# Design review: a minibinder for primosomal replication protein N

An arginine one step from the C terminus marks one edge of this site on primosomal replication protein N from Idiomarinaceae, a largely helical surface that mixes hydrophobic patches with charged side chains.

Target sequence: MFTSISDSLAKTEAVFERLRERAEQRPPELRREWFDQALFKTRSNQVSAYLDEAEANARRLAELPPDSPVFSLMNDIVQEQLTALVQALYRG

Starting 66-residue minibinder: PPEGLSPEERELYEELMRFHGAALRRIAERPPKPPRDRFDRFVSFVDKNRDDIEIFWNAVQDFIDN

Predicted starting complex, target first:
């Protein structure tokens, strides 16, 4: 019984590399909704700090057993954090 | 809290509820919305496939590459 942890981590790393490149090319205005939604623990005026939190959470999620009772909760937060960052960096 | 949590899982659960409880509640209560543009279609697709983490990461990669 093998997991695809190394493949998941490689995809995670590739995604965050691209998000960081995008952030350097076009630094976003941080949106009030990010802070008001209790989505990030970080409070910063730098999008890189939010990328750091999201990446750490994504790596932590990859190490959780998929059948862990907390997996779905952690997965929900990671997916929402990534969605918010993609919105900020690509939509606007 | 769920039963049977290891000490590490309990700490993570408590952290998630302490810092992200409101976000988790909004995620659980979020109504579907009609997709209107490419980003909304991405969000809708991820929501429909939330339980499959490989689909999620592939969808993100596809969106940011195109």
């Amino acid at each position: 019984m093998f997991t695809s942890i190394s493949d998941s981590l490689a995809k995670t790393e590739a995604v965050f590399e691209r998000l960081r490149e995008r952030a350097e090319q076009r630094p976003p205005e941080l949106r009030r909704e990010w802070f008001d939604q209790a989505l990030f623990k970080t409070r910063s005026n730098q999008v890189s700090a939010y990328l750091d939190e999201a990446e750490a959470n994504a790596r932590r999620l990859a190490e959780l057993p998929p059948d862990s009772p907390v997996f779905s909760l952690m997965n929900d937060i990671v997916q929402e954090q990534l969605t918010a960052l993609v919105q900020a960096l690509y939509r606007g | 809290p769920p039963e049977g949590l290891s000490p590490e899982e309990r700490e993570l659960y408590e952290e998630l509820m302490r810092f992200h409880g409101a976000a988790l509640r909004r995620i659980a209560e979020r109504p579907p919305k009609p997709p209107r543009d490419r980003f909304d279609r991405f969000v809708s697709f991820v929501d429909k496939n939330r339980d499959d983490i490989e689909i999620f990461w592939n969808a993100v990669q596809d969106f940011i590459d195109n």

All structures and binding outcomes here are computed, not measured. Mutations are always in the binder, and each candidate is built on the running best, which stays unchanged unless the candidate surpasses it.

## Candidate 1

Threonine in place of Ile53 alters a helix 3 residue that rests against target Leu61. The predicted affinity trails that of the running best. Thr53 meets target Phe71 instead, and binder Arg50 loses its hydrogen bond to target Gln79. Contacts gained farther along helix 3 apparently do not compensate.

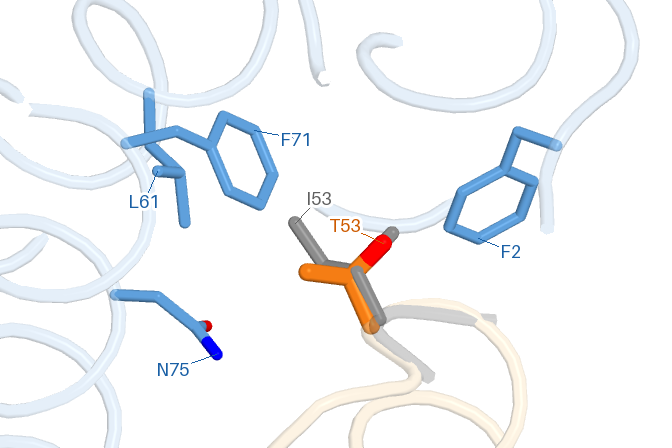
Threonine (orange) in place of Ile53 (gray), with target Phe2, Leu61, Phe71 and Asn75 in blue. Here and below, any dashes link polar atoms that lie close in one sampled model; some don't hold up in repeat predictions, and the text doesn't count them.

## Candidate 2

Proline in place of Asp51 changes a loop residue with no lasting target contact. The predicted binding verdict is steady. Pro51 only grazes target Asn75, probably too lightly to matter.

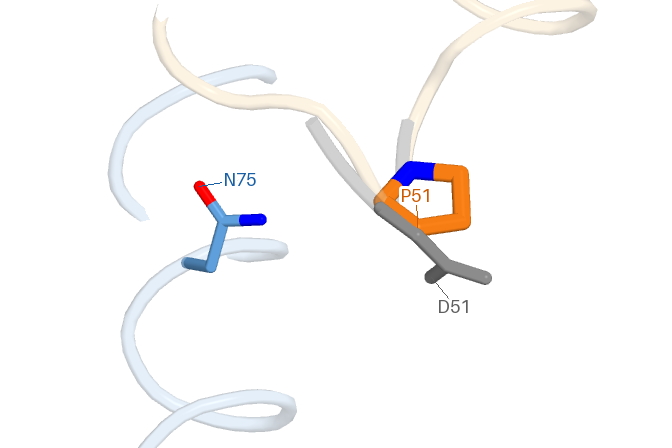
Proline in place of Asp51, beside target Asn75.

## Candidate 3

Tyrosine in place of Phe56 adds a hydroxyl to a helix 3 ring lying against target Gln79 and Leu82. Next to the running best, this variant is predicted to bind worse. Tyr56 keeps the packing and hydrogen-bonds to the Gln79 backbone, but binder Arg50 loses a hydrogen bond to that residue. The hydroxyl may disturb the neighboring polar network.

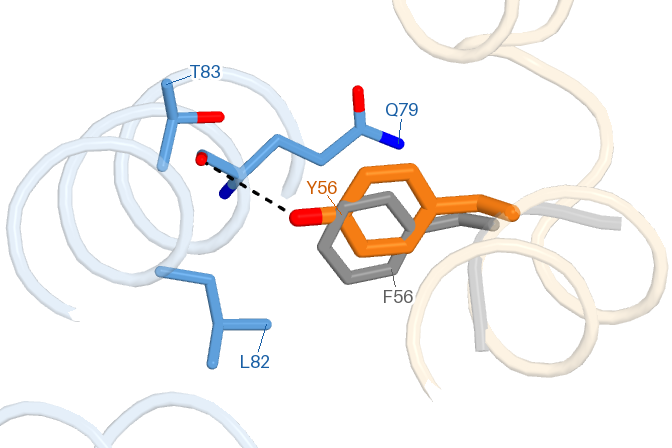
Tyrosine in place of Phe56, with target Gln79, Leu82 and Thr83.

## Candidate 4

This candidate has aspartate in place of Phe39, methionine in place of Phe56 and isoleucine in place of Val60. Phe39, in helix 2, covers target Val86, Gln87 and Arg91; in helix 3, Phe56 touches target Gln79 and Leu82, and Val60 target Val15.

Computation places it below the running best. Asp39 retains only target Arg91, which loses its salt bridge to binder Asp37. Met56 releases target Leu82, though Ile60 reaches it. Lost aromatic packing is a plausible cause, but no mutation is isolated.

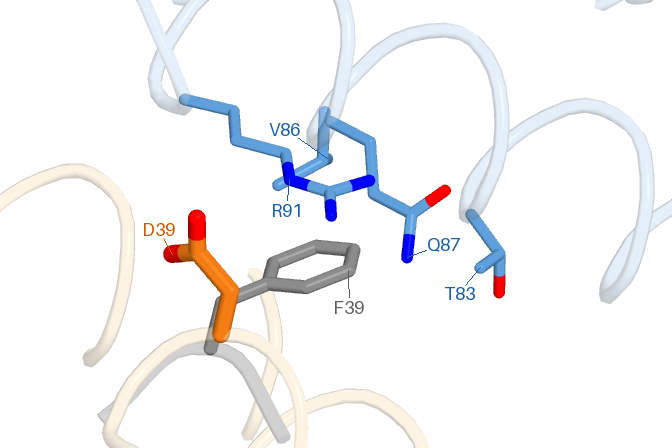
Aspartate in place of Phe39, with target Thr83, Val86, Gln87 and Arg91.

## Candidate 5

Tyrosine in place of Phe63 modifies a helix 3 ring touching target Val86 and Tyr90. The computed verdict on this entry is an improved binder, and it becomes the running best. Tyr63 keeps Val86 but not Tyr90 in this model, so the contacts do not explain the gain.

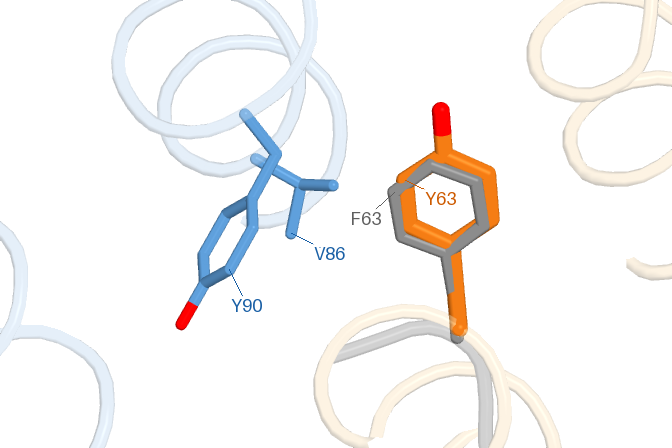
Tyrosine in place of Phe63, with target Val86 and Tyr90.

## Candidate 6

The mutations are arginine in place of Leu5, leucine in place of Glu15, valine in place of Ile53 and threonine in place of Asp65. Leu5, in the opening loop, touches target Pro69, and Ile53 now touches target Phe71. Glu15 in helix 1 forms salt bridges with target Lys41 and Arg60, as Asp65 in helix 3 does with target Arg18.

Relative to the running best, the set is expected to be highly detrimental to binding. Arg5 pairs with target Asp67 and Val53 keeps Phe71, but Leu15 disengages and Thr65 merely brushes Arg18. Depriving these basic target residues of acidic partners probably contributes.

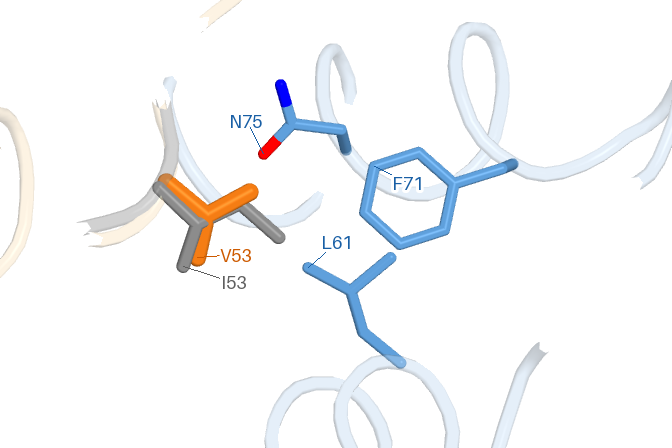
Valine in place of Ile53, with target Leu61, Phe71 and Asn75.

## Candidate 7

Here tyrosine stands in place of Ile27, leucine in place of Val43, glutamate in place of Arg50 and isoleucine in place of Phe56. Ile27 in helix 1 leans on target Asp76 and Glu80, the salt-bridge partners of the binder's loop residue Arg50. Val43 in helix 2 grazes target Thr83, and Phe56 covers target Gln79 and Leu82.

The modelled affinity falls far short of the running best's. Tyr27 meets target Leu39 and Glu80, and Leu43 settles on Thr83, but Ile56 loses Leu82. Glu50 keeps only backbone hydrogen bonds, and its charge likely clashes with the target's acidic patch.

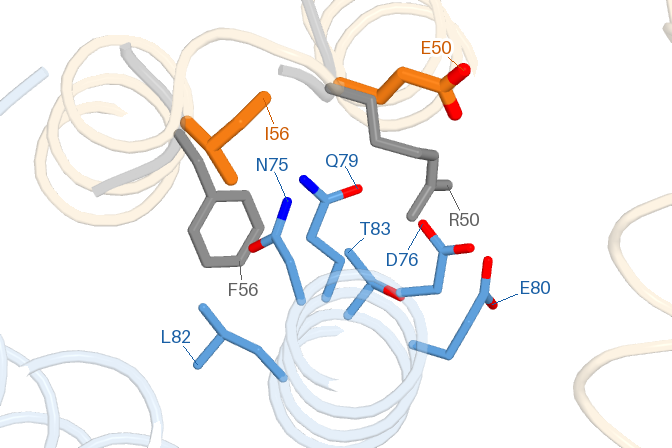
Glutamate in place of Arg50 and isoleucine in place of Phe56, with target Asp76, Gln79, Glu80 and Leu82.

## Candidate 8

This candidate carries tyrosine in place of Pro2, leucine in place of Trp57, glutamate in place of Asn58 and methionine in place of Tyr63. Pro2, in the opening loop, touches target Pro69. In helix 3, Trp57 nestles among target Thr12, Val15, Phe16, Ala58 and Leu82, Asn58 skims target Lys11, and Tyr63 meets target Val86.

The verdict is worsened predicted binding. Tyr2 adds target Leu73 and Glu58 pairs with Lys11, but Leu57 reaches only Lys11 and Met63 hardly meets Val86. Vacating the tryptophan's pocket may outweigh the additions.

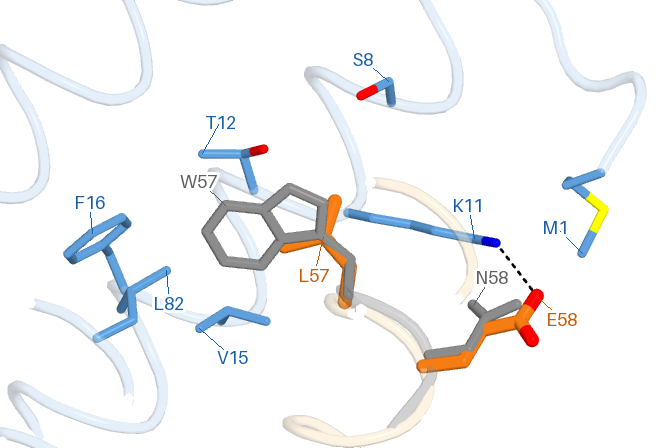
Leucine in place of Trp57 and glutamate in place of Asn58, with target Lys11, Thr12, Val15, Phe16 and Leu82.

## Candidate 9

Isoleucine in place of Leu16 comes with leucine in place of Ile27 and alanine in place of Ser44. In helix 1, Leu16 contacts target Leu73 and Met74, and Ile27 target Asp76 and Glu80; Ser44 in helix 2 has no stable target partner.

Compared with the running best, the variant is predicted to bind better, and all three mutations carry forward. Their partners are unchanged, while binder Tyr13 loses target Val70. The contacts offer no explanation, though subtler fit or alanine's preference for helices might contribute.

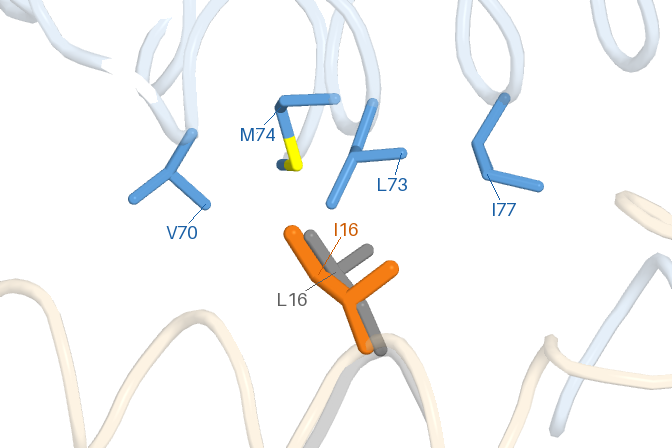
Isoleucine in place of Leu16, with target Val70, Leu73, Met74 and Ile77.

## Candidate 10

The mutations are isoleucine in place of Leu27, glutamate in place of Asp40 and proline in place of Asp51. Leu27 rests on target Asp76 and Glu80, Asp40 in helix 2 pairs with target Arg91, and Asp51 is unengaged.

The prediction puts this candidate level with the running best. Ile27 and Glu40 preserve those interactions, while Pro51 skims target Phe71 and Asn75. Conserved size or charge probably accounts for the tolerance.

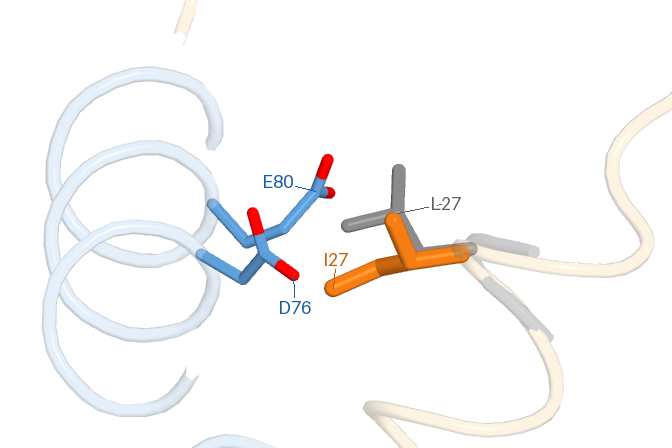
Isoleucine in place of Leu27, with target Asp76 and Glu80.

## Candidate 11

This candidate has asparagine in place of His20, leucine in place of Phe39 and proline in place of Arg50. His20 in helix 1 hydrogen-bonds to the backbone of target Ala38 and Leu39. Phe39 spans target Thr83, Val86, Gln87 and Arg91, while Arg50 engages target Asn75, Asp76, Gln79 and Glu80.

The entry is predicted to be a severely impaired binder. Asn20 preserves its contacts, but Pro50 detaches, Leu39 moves to target Gln79 and the binder shifts on the target. Losing the arginine's network and the ring's packing together may unseat it.

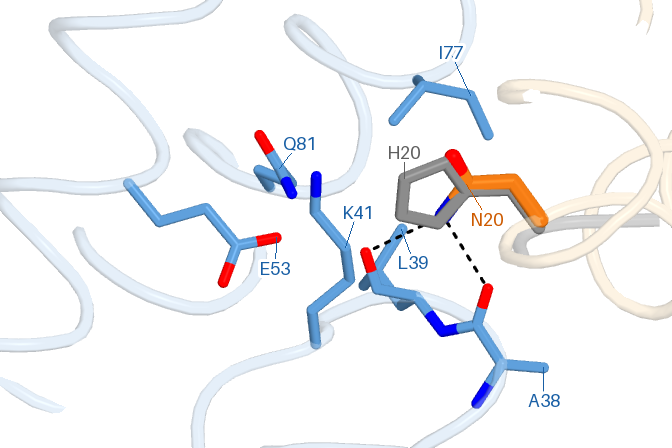
Asparagine in place of His20, with target Ala38, Leu39 and Ile77.

## Candidate 12

Helix 1 receives alanine in place of Tyr13, leucine in place of Ala23 and lysine in place of Arg26; helix 3 receives arginine in place of Phe56. Tyr13 touches target Leu73, Ala23 target Ala38 and Leu39, and Phe56 target Gln79 and Leu82. Arg26 pairs with target Asp36.

The combination is expected to harm binding greatly relative to the running best. Leu23 adds target Glu80, but Ala13 scarcely reaches the target and Lys26 drops the salt bridge. Arg56 hydrogen-bonds to target Asn75 and stays on Leu82. Lost contacts and a charge beside hydrophobic surface could both be responsible.

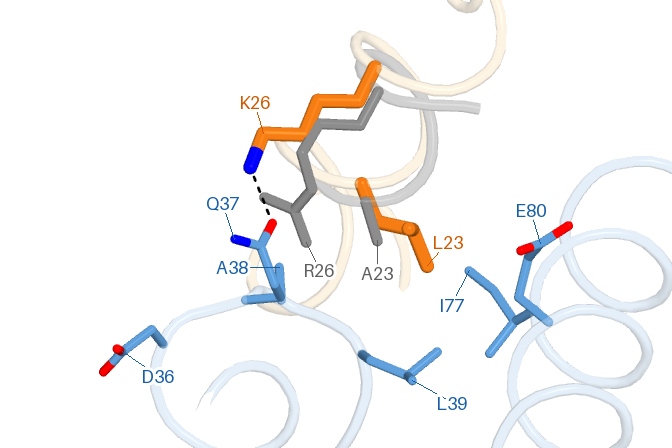
Leucine in place of Ala23 and lysine in place of Arg26, with target Asp36, Gln37, Ala38, Leu39 and Glu80.

## Candidate 13

Asparagine in place of Asp52 neutralizes a loop residue with no persistent target contact. The computed affinity roughly equals that of the running best. Asn52 also stays clear of the target, suggesting that this charge matters little.

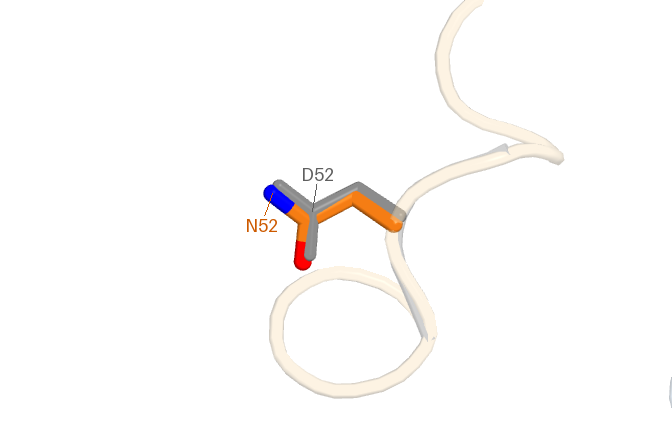
Asparagine in place of Asp52, with no target residue near enough to draw.

## Candidate 14

Proline in place of Asp51 revisits this unengaged loop position on the current running best. The binding verdict, as modelled, is steady. Pro51 brushes target Asn75. Binder Leu12 gains target Arg60 and the binder's Ile64 backbone bonds to target Arg18, apparently to little effect.

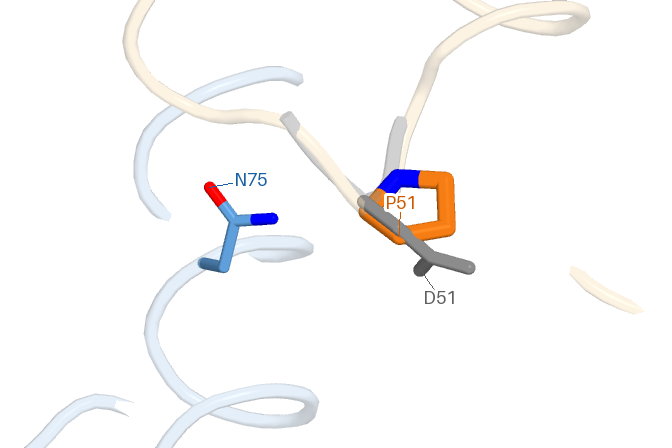
Proline in place of Asp51, near target Asn75.

## Candidate 15

The mutations are isoleucine in place of Tyr13, phenylalanine in place of Leu27, tyrosine in place of Phe39 and serine in place of Asp65. Tyr13 touches target Leu73, Leu27 target Asp76 and Glu80, and Phe39 the patch around target Val86. Asp65 pairs with target Arg18.

Beside the running best, this variant is predicted to bind worse. Ile13 adds target Val70, Phe27 trades Asp76 for target Leu39, and Tyr39 hydrogen-bonds to the backbone of target Thr83. Ser65 reduces the salt bridge to a hydrogen bond, one possible source of the decline.

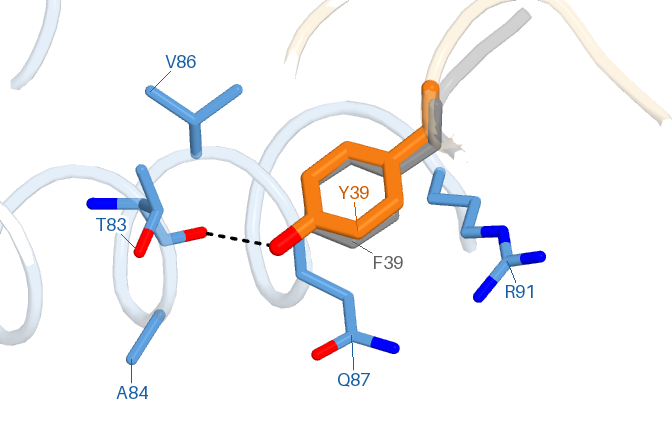
Tyrosine in place of Phe39, with target Thr83, Val86, Gln87 and Arg91.

## Candidate 16

This candidate carries methionine in place of Leu12, proline in place of Ala23, glutamate in place of Leu27 and leucine in place of Asp65. Along helix 1, Leu12 touches target Leu64 and Val70, Ala23 target Ala38 and Leu39, and Leu27 target Asp76 and Glu80. Asp65 bridges to target Arg18.

Modelling ranks it far below the running best. Met12 adds target Arg60 and Met74, but Pro23 moves to target Leu73, Glu27 disengages and Leu65 forfeits the salt bridge. Proline may distort the helix, and the target's acids probably repel glutamate.

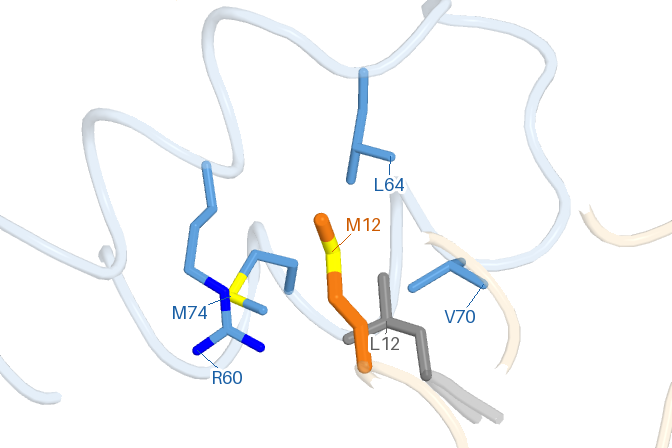
Methionine in place of Leu12, with target Arg60, Leu64, Val70 and Met74.

## Candidate 17

Here leucine stands in place of Ile16, glycine in place of Ala22, proline in place of Asp51 and threonine in place of Ile53. Ile16 contacts target Leu73 and Met74, Ala22 in helix 1 grazes target Ala38, Asp51 is unengaged, and Ile53 touches target Phe71.

The computed verdict on this entry is an improved binder, and all four mutations are kept. Leu16, Gly22 and Thr53 retain the same partners. The Pro51 backbone hydrogen-bonds to target Asn75, while binder Arg50 gives up its backbone bonds. Binder Leu12 gains target Met74, and Tyr13 regains target Val70. Alone in earlier designs, Pro51 is neutral and Thr53 unfavorable, so context may matter, and no single mutation earns the credit.

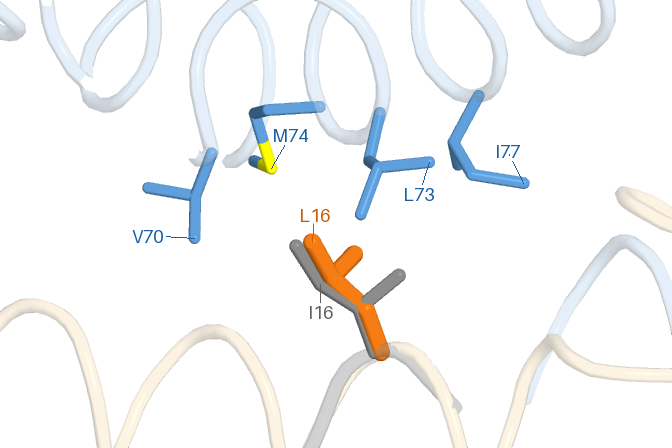
Leucine in place of Ile16, with target Val70, Leu73, Met74 and Ile77.

## What the target wants

Candidate 17 is the overall best, with a confidently modelled interface and far better predicted binding than the start. It differs from the start at Gly22, Leu27, Ala44, Pro51, Thr53 and Tyr63.

Final sequence: PPEGLSPEERELYEELMRFHGGALRRLAERPPKPPRDRFDRFVAFVDKNRPDTEIFWNAVQDYIDN

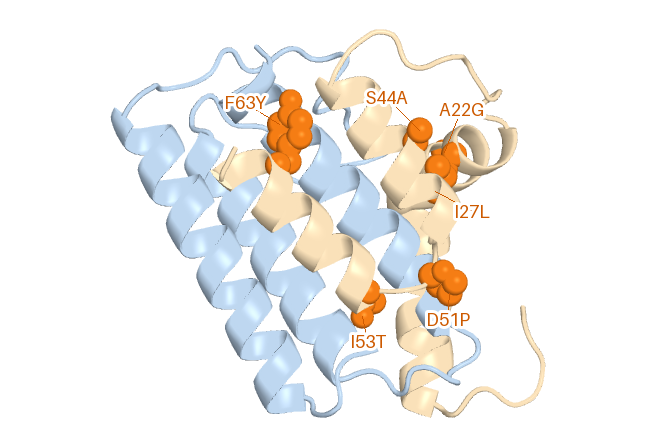
The final complex, with the target pale blue, the binder pale orange and side chains that differ from the start as orange spheres.

The predictions favor aromatic packing: binder Trp57 in the pocket around target Val15 and Phe16, Phe56 on target Gln79 and Leu82, and Phe39 and Tyr63 around target Val86. Tyrosine is preferred to phenylalanine at binder position 63, and the reverse holds at 56. Along helix 1, binder Leu12, Tyr13, Leu16 and Leu24 cover the hydrophobic strip around target Leu73, while His20 bonds to the target's backbone.

They also favor complementary charges: binder Arg50 against target Asp76 and Glu80, Glu15 against target Lys41 and Arg60, Asp65 against target Arg18, and acids at binder positions 37 and 40 against target Arg91. Binder loop positions 51 and 52 tolerate the changes tried.

Though the evidence comes mostly from combined mutations, the predictions argue against replacing the binder's aromatic anchors, breaking its salt bridges, placing acids at 27 or 50, or introducing proline at 23 or 50.